The target is large ribosomal subunit protein uL29 from Crocosphaera subtropica: MALPKIEEVRQLSDEELAEEIIATKRELFDLRFQQATRQLENTHEFKHTRHRMAQLLTIERERQLNINQSSSTSAEEA

The starting binder is an antibody Fv: VH: QVQLQQSGPRLVRPSQTLSLTCAISGDSVSNPGYYWSWIRQSPSRGLEWLGRTYYNGGWRNDYAVSVKSRITVNPDTSRNQFTLQLNSVTPEDTALYYCARPLGGYYQWPLAYWGQGTLVTVSS VL: QSALTQPASVSGSPGQSITISCTGTSSDIGLYNEVTWYQQHPDKAPKVLLYYVDSRPSGVSSRFSGSKSGNTASLTISGLQAEDQADYHCSSRGLAGKLVFGGGTKLTVL

This is the structural model for those sequences.
Amino acid sequence: MALPKIEEVRQLSDEELAEEIIATKRELFDLRFQQATRQLENTHEFKHTRHRMAQLLTIERERQLNINQSSSTSAEEA
Amino acid sequence: QVQLQQSGPRLVRPSQTLSLTCAISGDSVSNPGYYWSWIRQSPSRGLEWLGRTYYNGGWRNDYAVSVKSRITVNPDTSRNQFTLQLNSVTPEDTALYYCARPLGGYYQWPLAYWGQGTLVTVSS
Amino acid sequence: QSALTQPASVSGSPGQSITISCTGTSSDIGLYNEVTWYQQHPDKAPKVLLYYVDSRPSGVSSRFSGSKSGNTASLTISGLQAEDQADYHCSSRGLAGKLVFGGGTKLTVL
Repeated sequence: MALPKIEEVRQLSDEELAEEIIATKRELFDLRFQQATRQLENTHEFKHTRHRMAQLLTIERERQLNINQSSSTSAEEA
Repeated sequence: QVQLQQSGPRLVRPSQTLSLTCAISGDSVSNPGYYWSWIRQSPSRGLEWLGRTYYNGGWRNDYAVSVKSRITVNPDTSRNQFTLQLNSVTPEDTALYYCARPLGGYYQWPLAYWGQGTLVTVSS
Repeated sequence: QSALTQPASVSGSPGQSITISCTGTSSDIGLYNEVTWYQQHPDKAPKVLLYYVDSRPSGVSSRFSGSKSGNTASLTISGLQAEDQADYHCSSRGLAGKLVFGGGTKLTVL
């Protein structure tokens, strides 16, 4: 099973991205609890969710840098 | 061996609360991580997920946006069941209602065990 | 207005192969491979045919196969048989933990 691709995350709106970051943080907390109570049968799910979290945060950072660069570029031109 | 048995009224008046119960045998509603779900089916909308309850260190709920303001899904560990309450119903809520459990702990998204269904009519 | 779009109906003759599509947005189907296909005969609850795009539960015929590319998942039924006449539903994990369904496809075996 292939790991999720970051290109799929790029299609999210800013609002959708923010909402999914919150939802994924909750899922990571739930998986840590399941792992601690020995209910988690396969740590592969934990690895996939951590990977998706990293992708979401990467796209969030890219969008923030584009906003900052656009603001800086506009200020220089003005 | 897991069985889900539904109960509840078949006729509900507009503006009242629809209440349904799903009794579980062969498993526990408090089985950690399992998404216990309510789904409804109508000719105009097909299958529609309404919400879920699950235990993961505490009880959690997720609800579909379309009903989030009106829905409550509650577990009852002493009776090993979970309930649906849908407030302020209209004729648009007329549907065949199902409870369901996922295939397993790692596969929470395929719904493999379904109750028998309860046809609820919302009418004056 | 189902989140996932399926054709309303499909027909085929015994022995043929047919394919049913299921398409949505990235937020409804594109981010995850948690796609499930259900078969539903009249007056019965849905039954899982495929999960995680192409995995078959024990007891499901290998005539049922699945695929996904981008925002579109597909169910293929090869060697069509009379008992395959039923409704078929797709579902997917979407954003924020939501579960979404297609509008359903009525398969008629001629």

The site is largely helical and rich in charge. The heavy chain meets target R26, D30, Q39 and E45, while the light chain covers the N-terminal region, including target M1, L12, E20 and E27. Binder residues are marked heavy or light and numbered sequentially along each chain. All structures and outcomes here are computed rather than measured.

## Trial 1: heavy Y106K

Is heavy Y106K, in CDR-H3, bad news for predicted binding?

Result: No, it is good news. The tyrosine rests against target E45, whereas the lysine forms a salt bridge with target E41 and touches N42. Reaching this stretch of the target may account for the gain. The variant becomes the parent, the design on which further swaps are made.

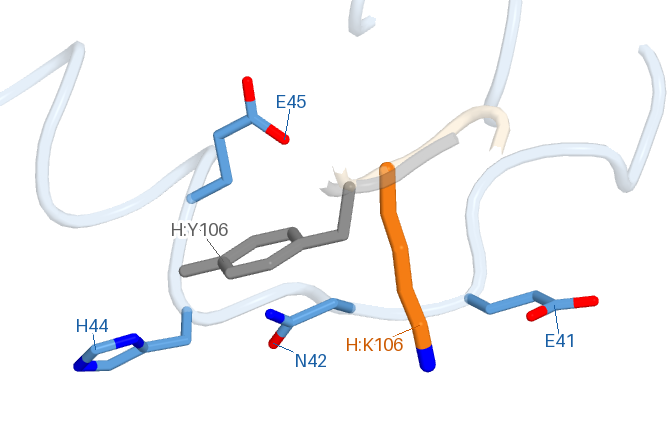
Heavy Y106K beside target E41, N42, H44 and E45, with the old side chain gray, the new one orange and target residues blue. In every panel, a dashed line is a polar contact in that particular model; the text counts only contacts that most of the models share.

## Trial 2: light A96R

Is light A96R, in CDR-L3, harmful or helpful to the modelled complex?

Result: Harmful. Arginine keeps alanine's backbone hydrogen bond to target E20 and adds a salt bridge with target E19. These contacts look favorable and do not explain the loss. Alanine stays.

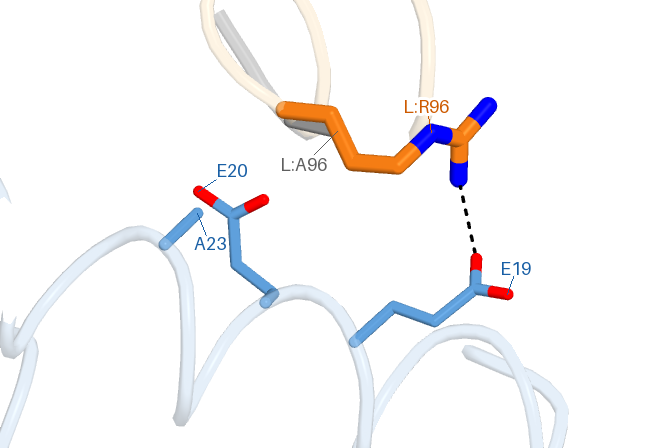
Light A96R with target E19, E20 and A23.

## Trial 3: heavy K106F

What does heavy K106F do to predicted binding?

Result: Nothing notable. Phenylalanine gives up the salt bridge but lies against target L40, E41 and N42. Both it and lysine reach residues that the original tyrosine does not, so contact with this stretch seems to matter more than charge. The parent keeps lysine.

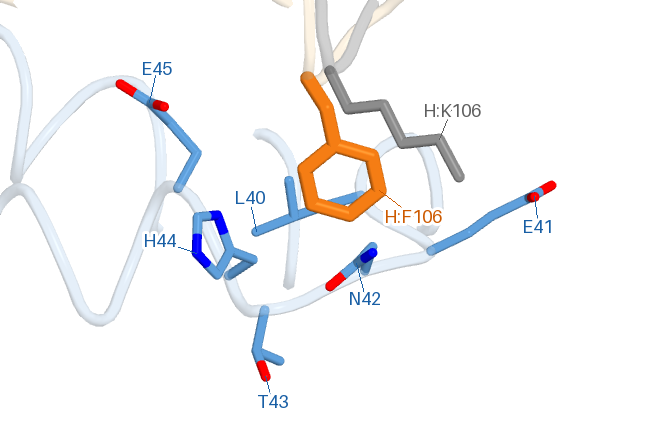
Heavy K106F with target residues L40 through E45.

## Trial 4: heavy N56H

Is it true, as a colleague suspects, that heavy N56H in CDR-H2 binds more poorly than the parent?

Result: No, computed binding is comparable. Asparagine touches target F29, D30 and F33 and hydrogen-bonds to D30. Histidine meets target R26 instead, and the binder shifts, bringing heavy Y35 against that arginine too. The new contacts may offset the lost ones. The parent is unchanged.

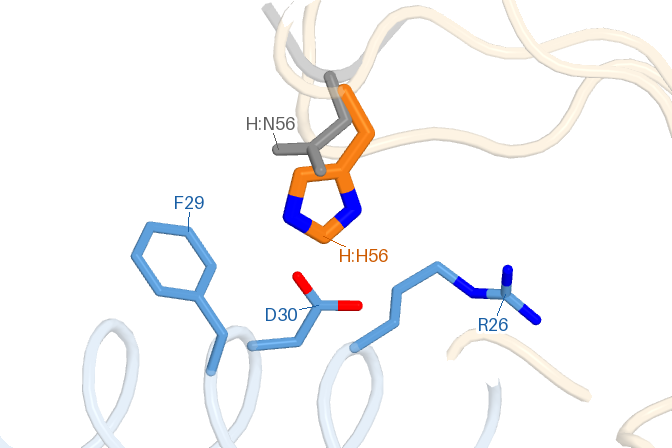
Heavy N56H with target R26, F29 and D30, the old binder laid onto the new pose.

## Trial 5: heavy N56I

Is heavy N56I an upgrade over the parent?

Result: No, it is predicted to be a sideways move. Isoleucine still sits against target D30 and F33, though its nonpolar side chain cannot hydrogen-bond. Together with the histidine trial, this suggests that asparagine's bond to target D30 is dispensable. The swap is not kept.

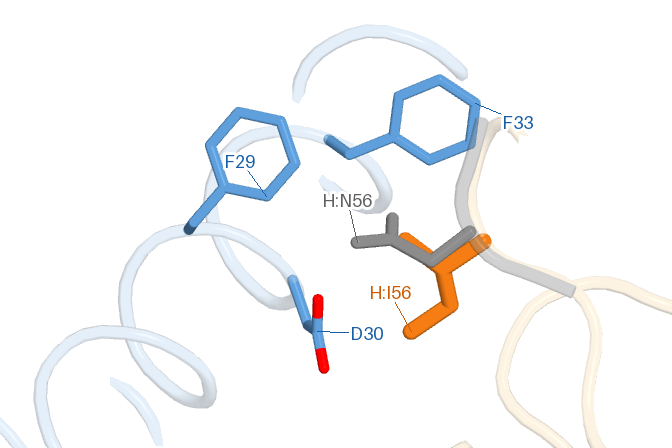
Heavy N56I with target F29, D30 and F33.

## Trial 6: heavy R60Q

Would you expect heavy R60Q, in CDR-H2, to loosen the binder's hold?

Result: No, the predicted hold tightens greatly. Heavy R60 forms a salt bridge with target D30 but also presses against target R26, another positive charge. Neutral glutamine loses the bridge and only grazes that arginine. Relief from repulsion probably outweighs the lost attraction, and a new backbone hydrogen bond from heavy P32 to target Q34 may help. This becomes the parent.

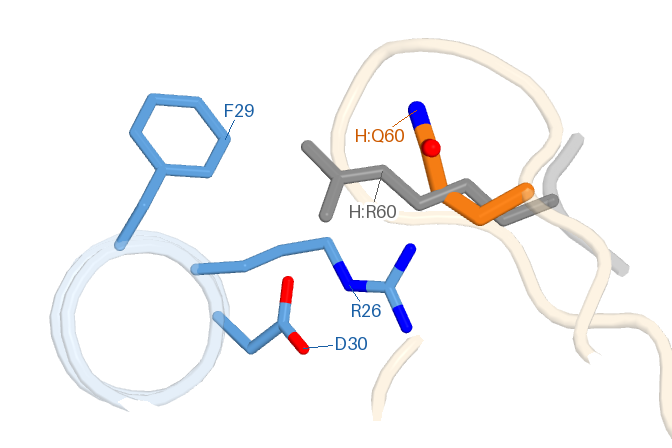
Heavy R60Q with target R26, F29 and D30.

## Trial 7: light N33M

Is light N33M, in CDR-L1, bad news for binding?

Result: No, the prediction is good news. Asparagine touches target M1 and P4 and hydrogen-bonds to the backbone of A2. Methionine trades that bond for contact with target L3, and its flexible, nonpolar side chain plausibly suits this hydrophobic terminus. Next door, light E34 gains a salt bridge with target R52. The swap is carried forward.

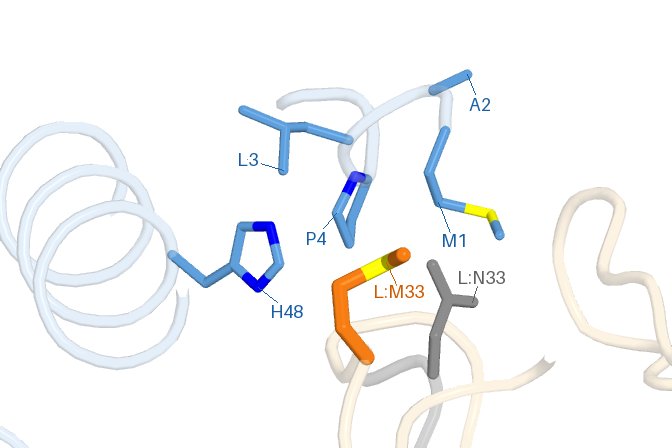
Light N33M with target M1, A2, L3, P4 and H48.

## Trial 8: heavy G33L

Does heavy G33L, in CDR-H1, harm or help the modelled complex?

Result: Neither; it is roughly neutral. Glycine's backbone hydrogen bond to target Q34 gives way to leucine packing against target F33 and Q39. Meanwhile heavy Y54 loses contact with target D30, so gains and losses may cancel. Glycine stays.

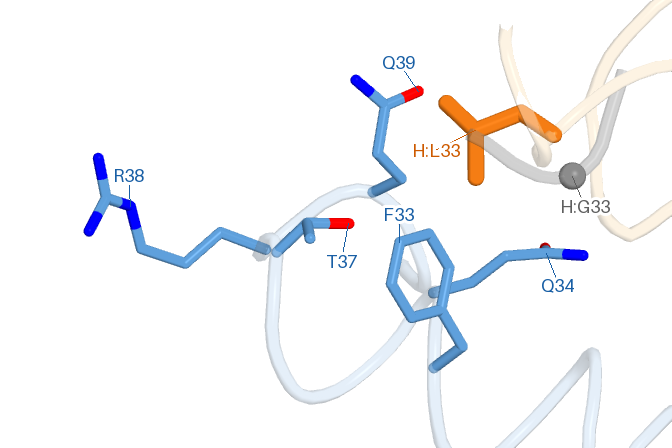
Heavy G33L with target F33, Q34, T37, R38 and Q39.

## Trial 9: heavy Y54I

What does heavy Y54I, in CDR-H2, do to binding?

Result: Predicted binding holds steady. Isoleucine loses tyrosine's hydrogen bonds to target R26 and D30 but remains against D30. Heavy Q60 picks up a hydrogen bond to target R26, perhaps compensating. The parent keeps tyrosine.

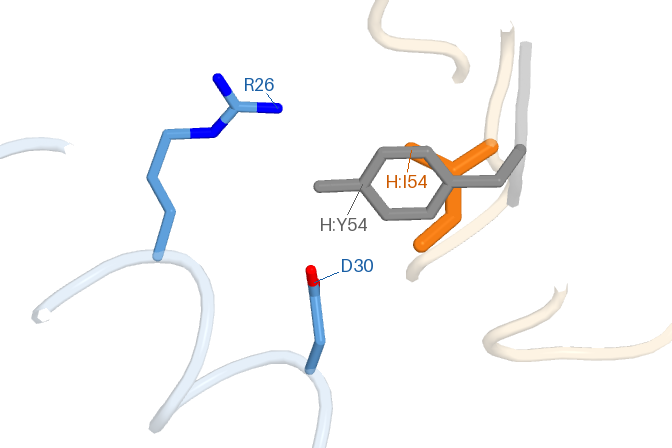
Heavy Y54I with target R26 and D30.

## Trial 10: light A96N

A colleague thinks light A96N binds more poorly than the parent. Does the prediction agree?

Result: Yes, it does. Asparagine preserves the backbone bond to target E20 and adds a hydrogen bond to target E19. As with arginine, the contacts leave the loss unexplained. Both replacements are larger and more polar than alanine, so this position may prefer a small, nonpolar side chain. Alanine is retained.

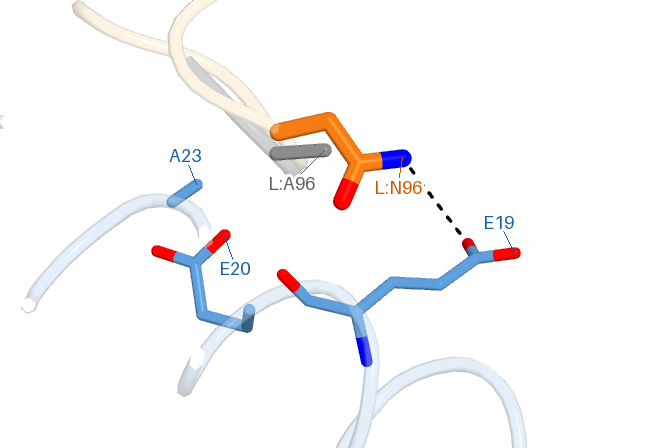
Light A96N with target E19, E20 and A23.

## Trial 11: heavy G57Q

Is heavy G57Q, in CDR-H2, an upgrade for computed binding?

Result: No, it is a sideways move. Glycine only brushes target F33, while glutamine reaches target F29. Elsewhere heavy Q108 gains a hydrogen bond to target D30 as heavy Y35 loses one, which suggests an even exchange. The parent stands.

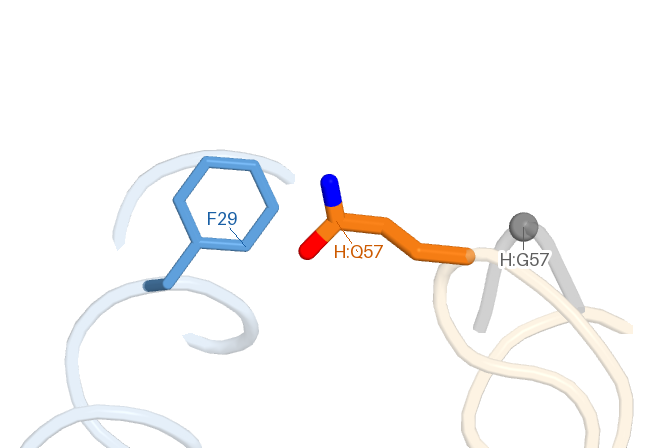
Heavy G57Q with target F29, the old binder laid onto the new pose.

## Trial 12: heavy G58N

Would you expect heavy G58N, in CDR-H2, to loosen the hold on the target?

Result: No, the modelled hold is about the same. Neither residue makes a lasting contact with the target, which is probably why the swap matters little. Glycine remains.

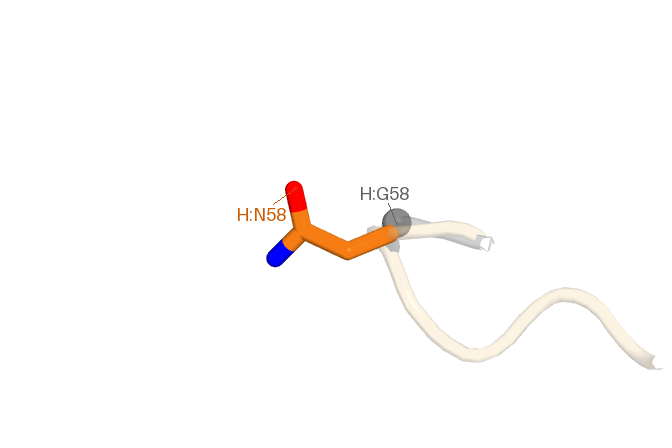
Heavy G58N, with no target residue close enough to be drawn.

## Trial 13: light Y32D

Is light Y32D, in CDR-L1, bad news for predicted binding?

Result: Yes, it is bad news. Tyrosine hydrogen-bonds to target E20 and lies against both E20 and target R52. The short, negative aspartate pairs with target K5 instead, and light S26 loses its contacts with target E8. The new salt bridge apparently cannot replace what the ring and its hydroxyl supply. Tyrosine stays.

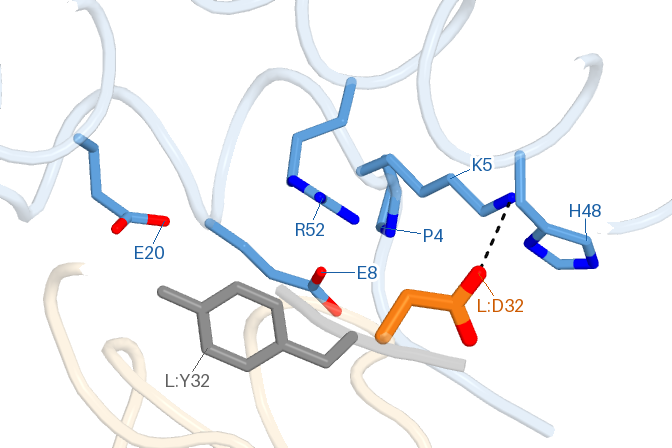
Light Y32D with target K5, E8, E20 and R52.

## Trial 14: heavy N31Q

Is heavy N31Q, in CDR-H1, harmful or helpful to the complex?

Result: Neither, by prediction. Asparagine hardly reaches target R38, and the longer glutamine settles against it. Heavy Y54 also loses its hydrogen bond to target R26, possibly cancelling any benefit. The swap is dropped.

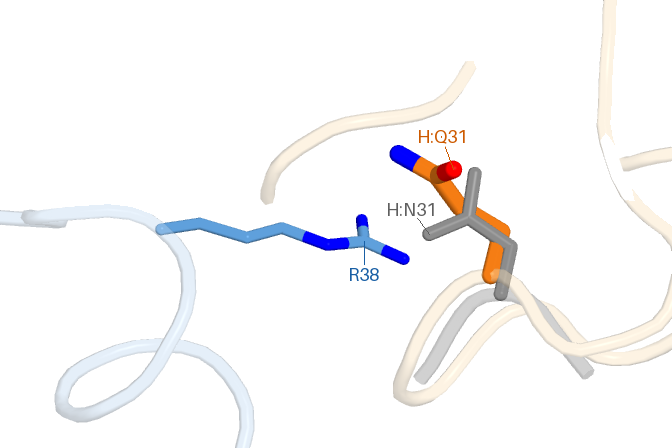
Heavy N31Q with target R38.

## Trial 15: heavy Y54L

What does heavy Y54L do to computed binding?

Result: Nothing notable. Like isoleucine, leucine stays against target D30 without tyrosine's hydrogen bonds, and heavy Q60 again bonds to target R26. Packing appears sufficient at this position. The parent is unchanged.

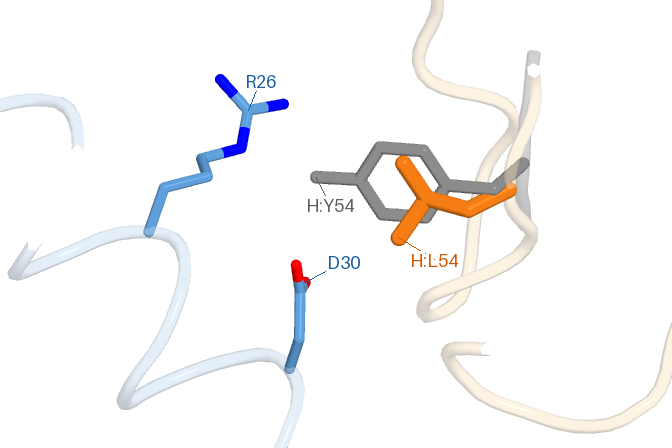
Heavy Y54L with target R26 and D30.

## The final design

The best design carries heavy Y106K, heavy R60Q and light N33M: VH: QVQLQQSGPRLVRPSQTLSLTCAISGDSVSNPGYYWSWIRQSPSRGLEWLGRTYYNGGWQNDYAVSVKSRITVNPDTSRNQFTLQLNSVTPEDTALYYCARPLGGKYQWPLAYWGQGTLVTVSS VL: QSALTQPASVSGSPGQSITISCTGTSSDIGLYMEVTWYQQHPDKAPKVLLYYVDSRPSGVSSRFSGSKSGNTASLTISGLQAEDQADYHCSSRGLAGKLVFGGGTKLTVL

It is predicted to bind far better than the starting antibody, with moderate confidence in the modelled interface.

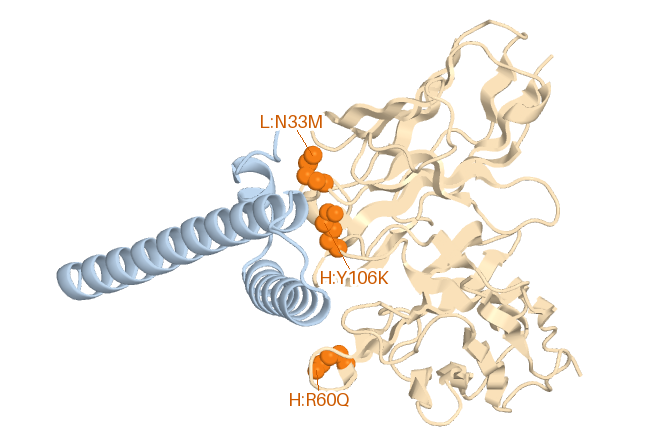
The whole final complex, with the target pale blue, the binder pale orange and the side chains that differ from the start as orange spheres.

## What this target wants

On the heavy chain, the predictions most strongly favor neutral glutamine over arginine at position 60, next to target R26. Heavy D62 supplies a complementary charge there. Heavy 106 does about equally well with lysine or phenylalanine along target L40 to T43; in the final model, the lysine touches those two residues without its earlier salt bridge. Heavy 54 and 56 contact target D30 but accept nonpolar side chains, and the swaps tried at heavy 31, 33, 57 and 58 make little difference.

On the light chain, the predictions favor methionine at 33 against target M1, L3 and P4, tyrosine at 32 against target E20 and R52, and a small alanine at 96, whose backbone bonds to target E20. Light L31 and L95 add packing, and light R93 pairs with target E20 and E27, though no trial tests these three.

The predictions argue against a positive charge at heavy 60, aspartate at light 32, and larger polar residues at light 96. Each of these offers a salt bridge or hydrogen bond yet fares worse, so a polar contact is best weighed against the charges beside it and the packing it replaces.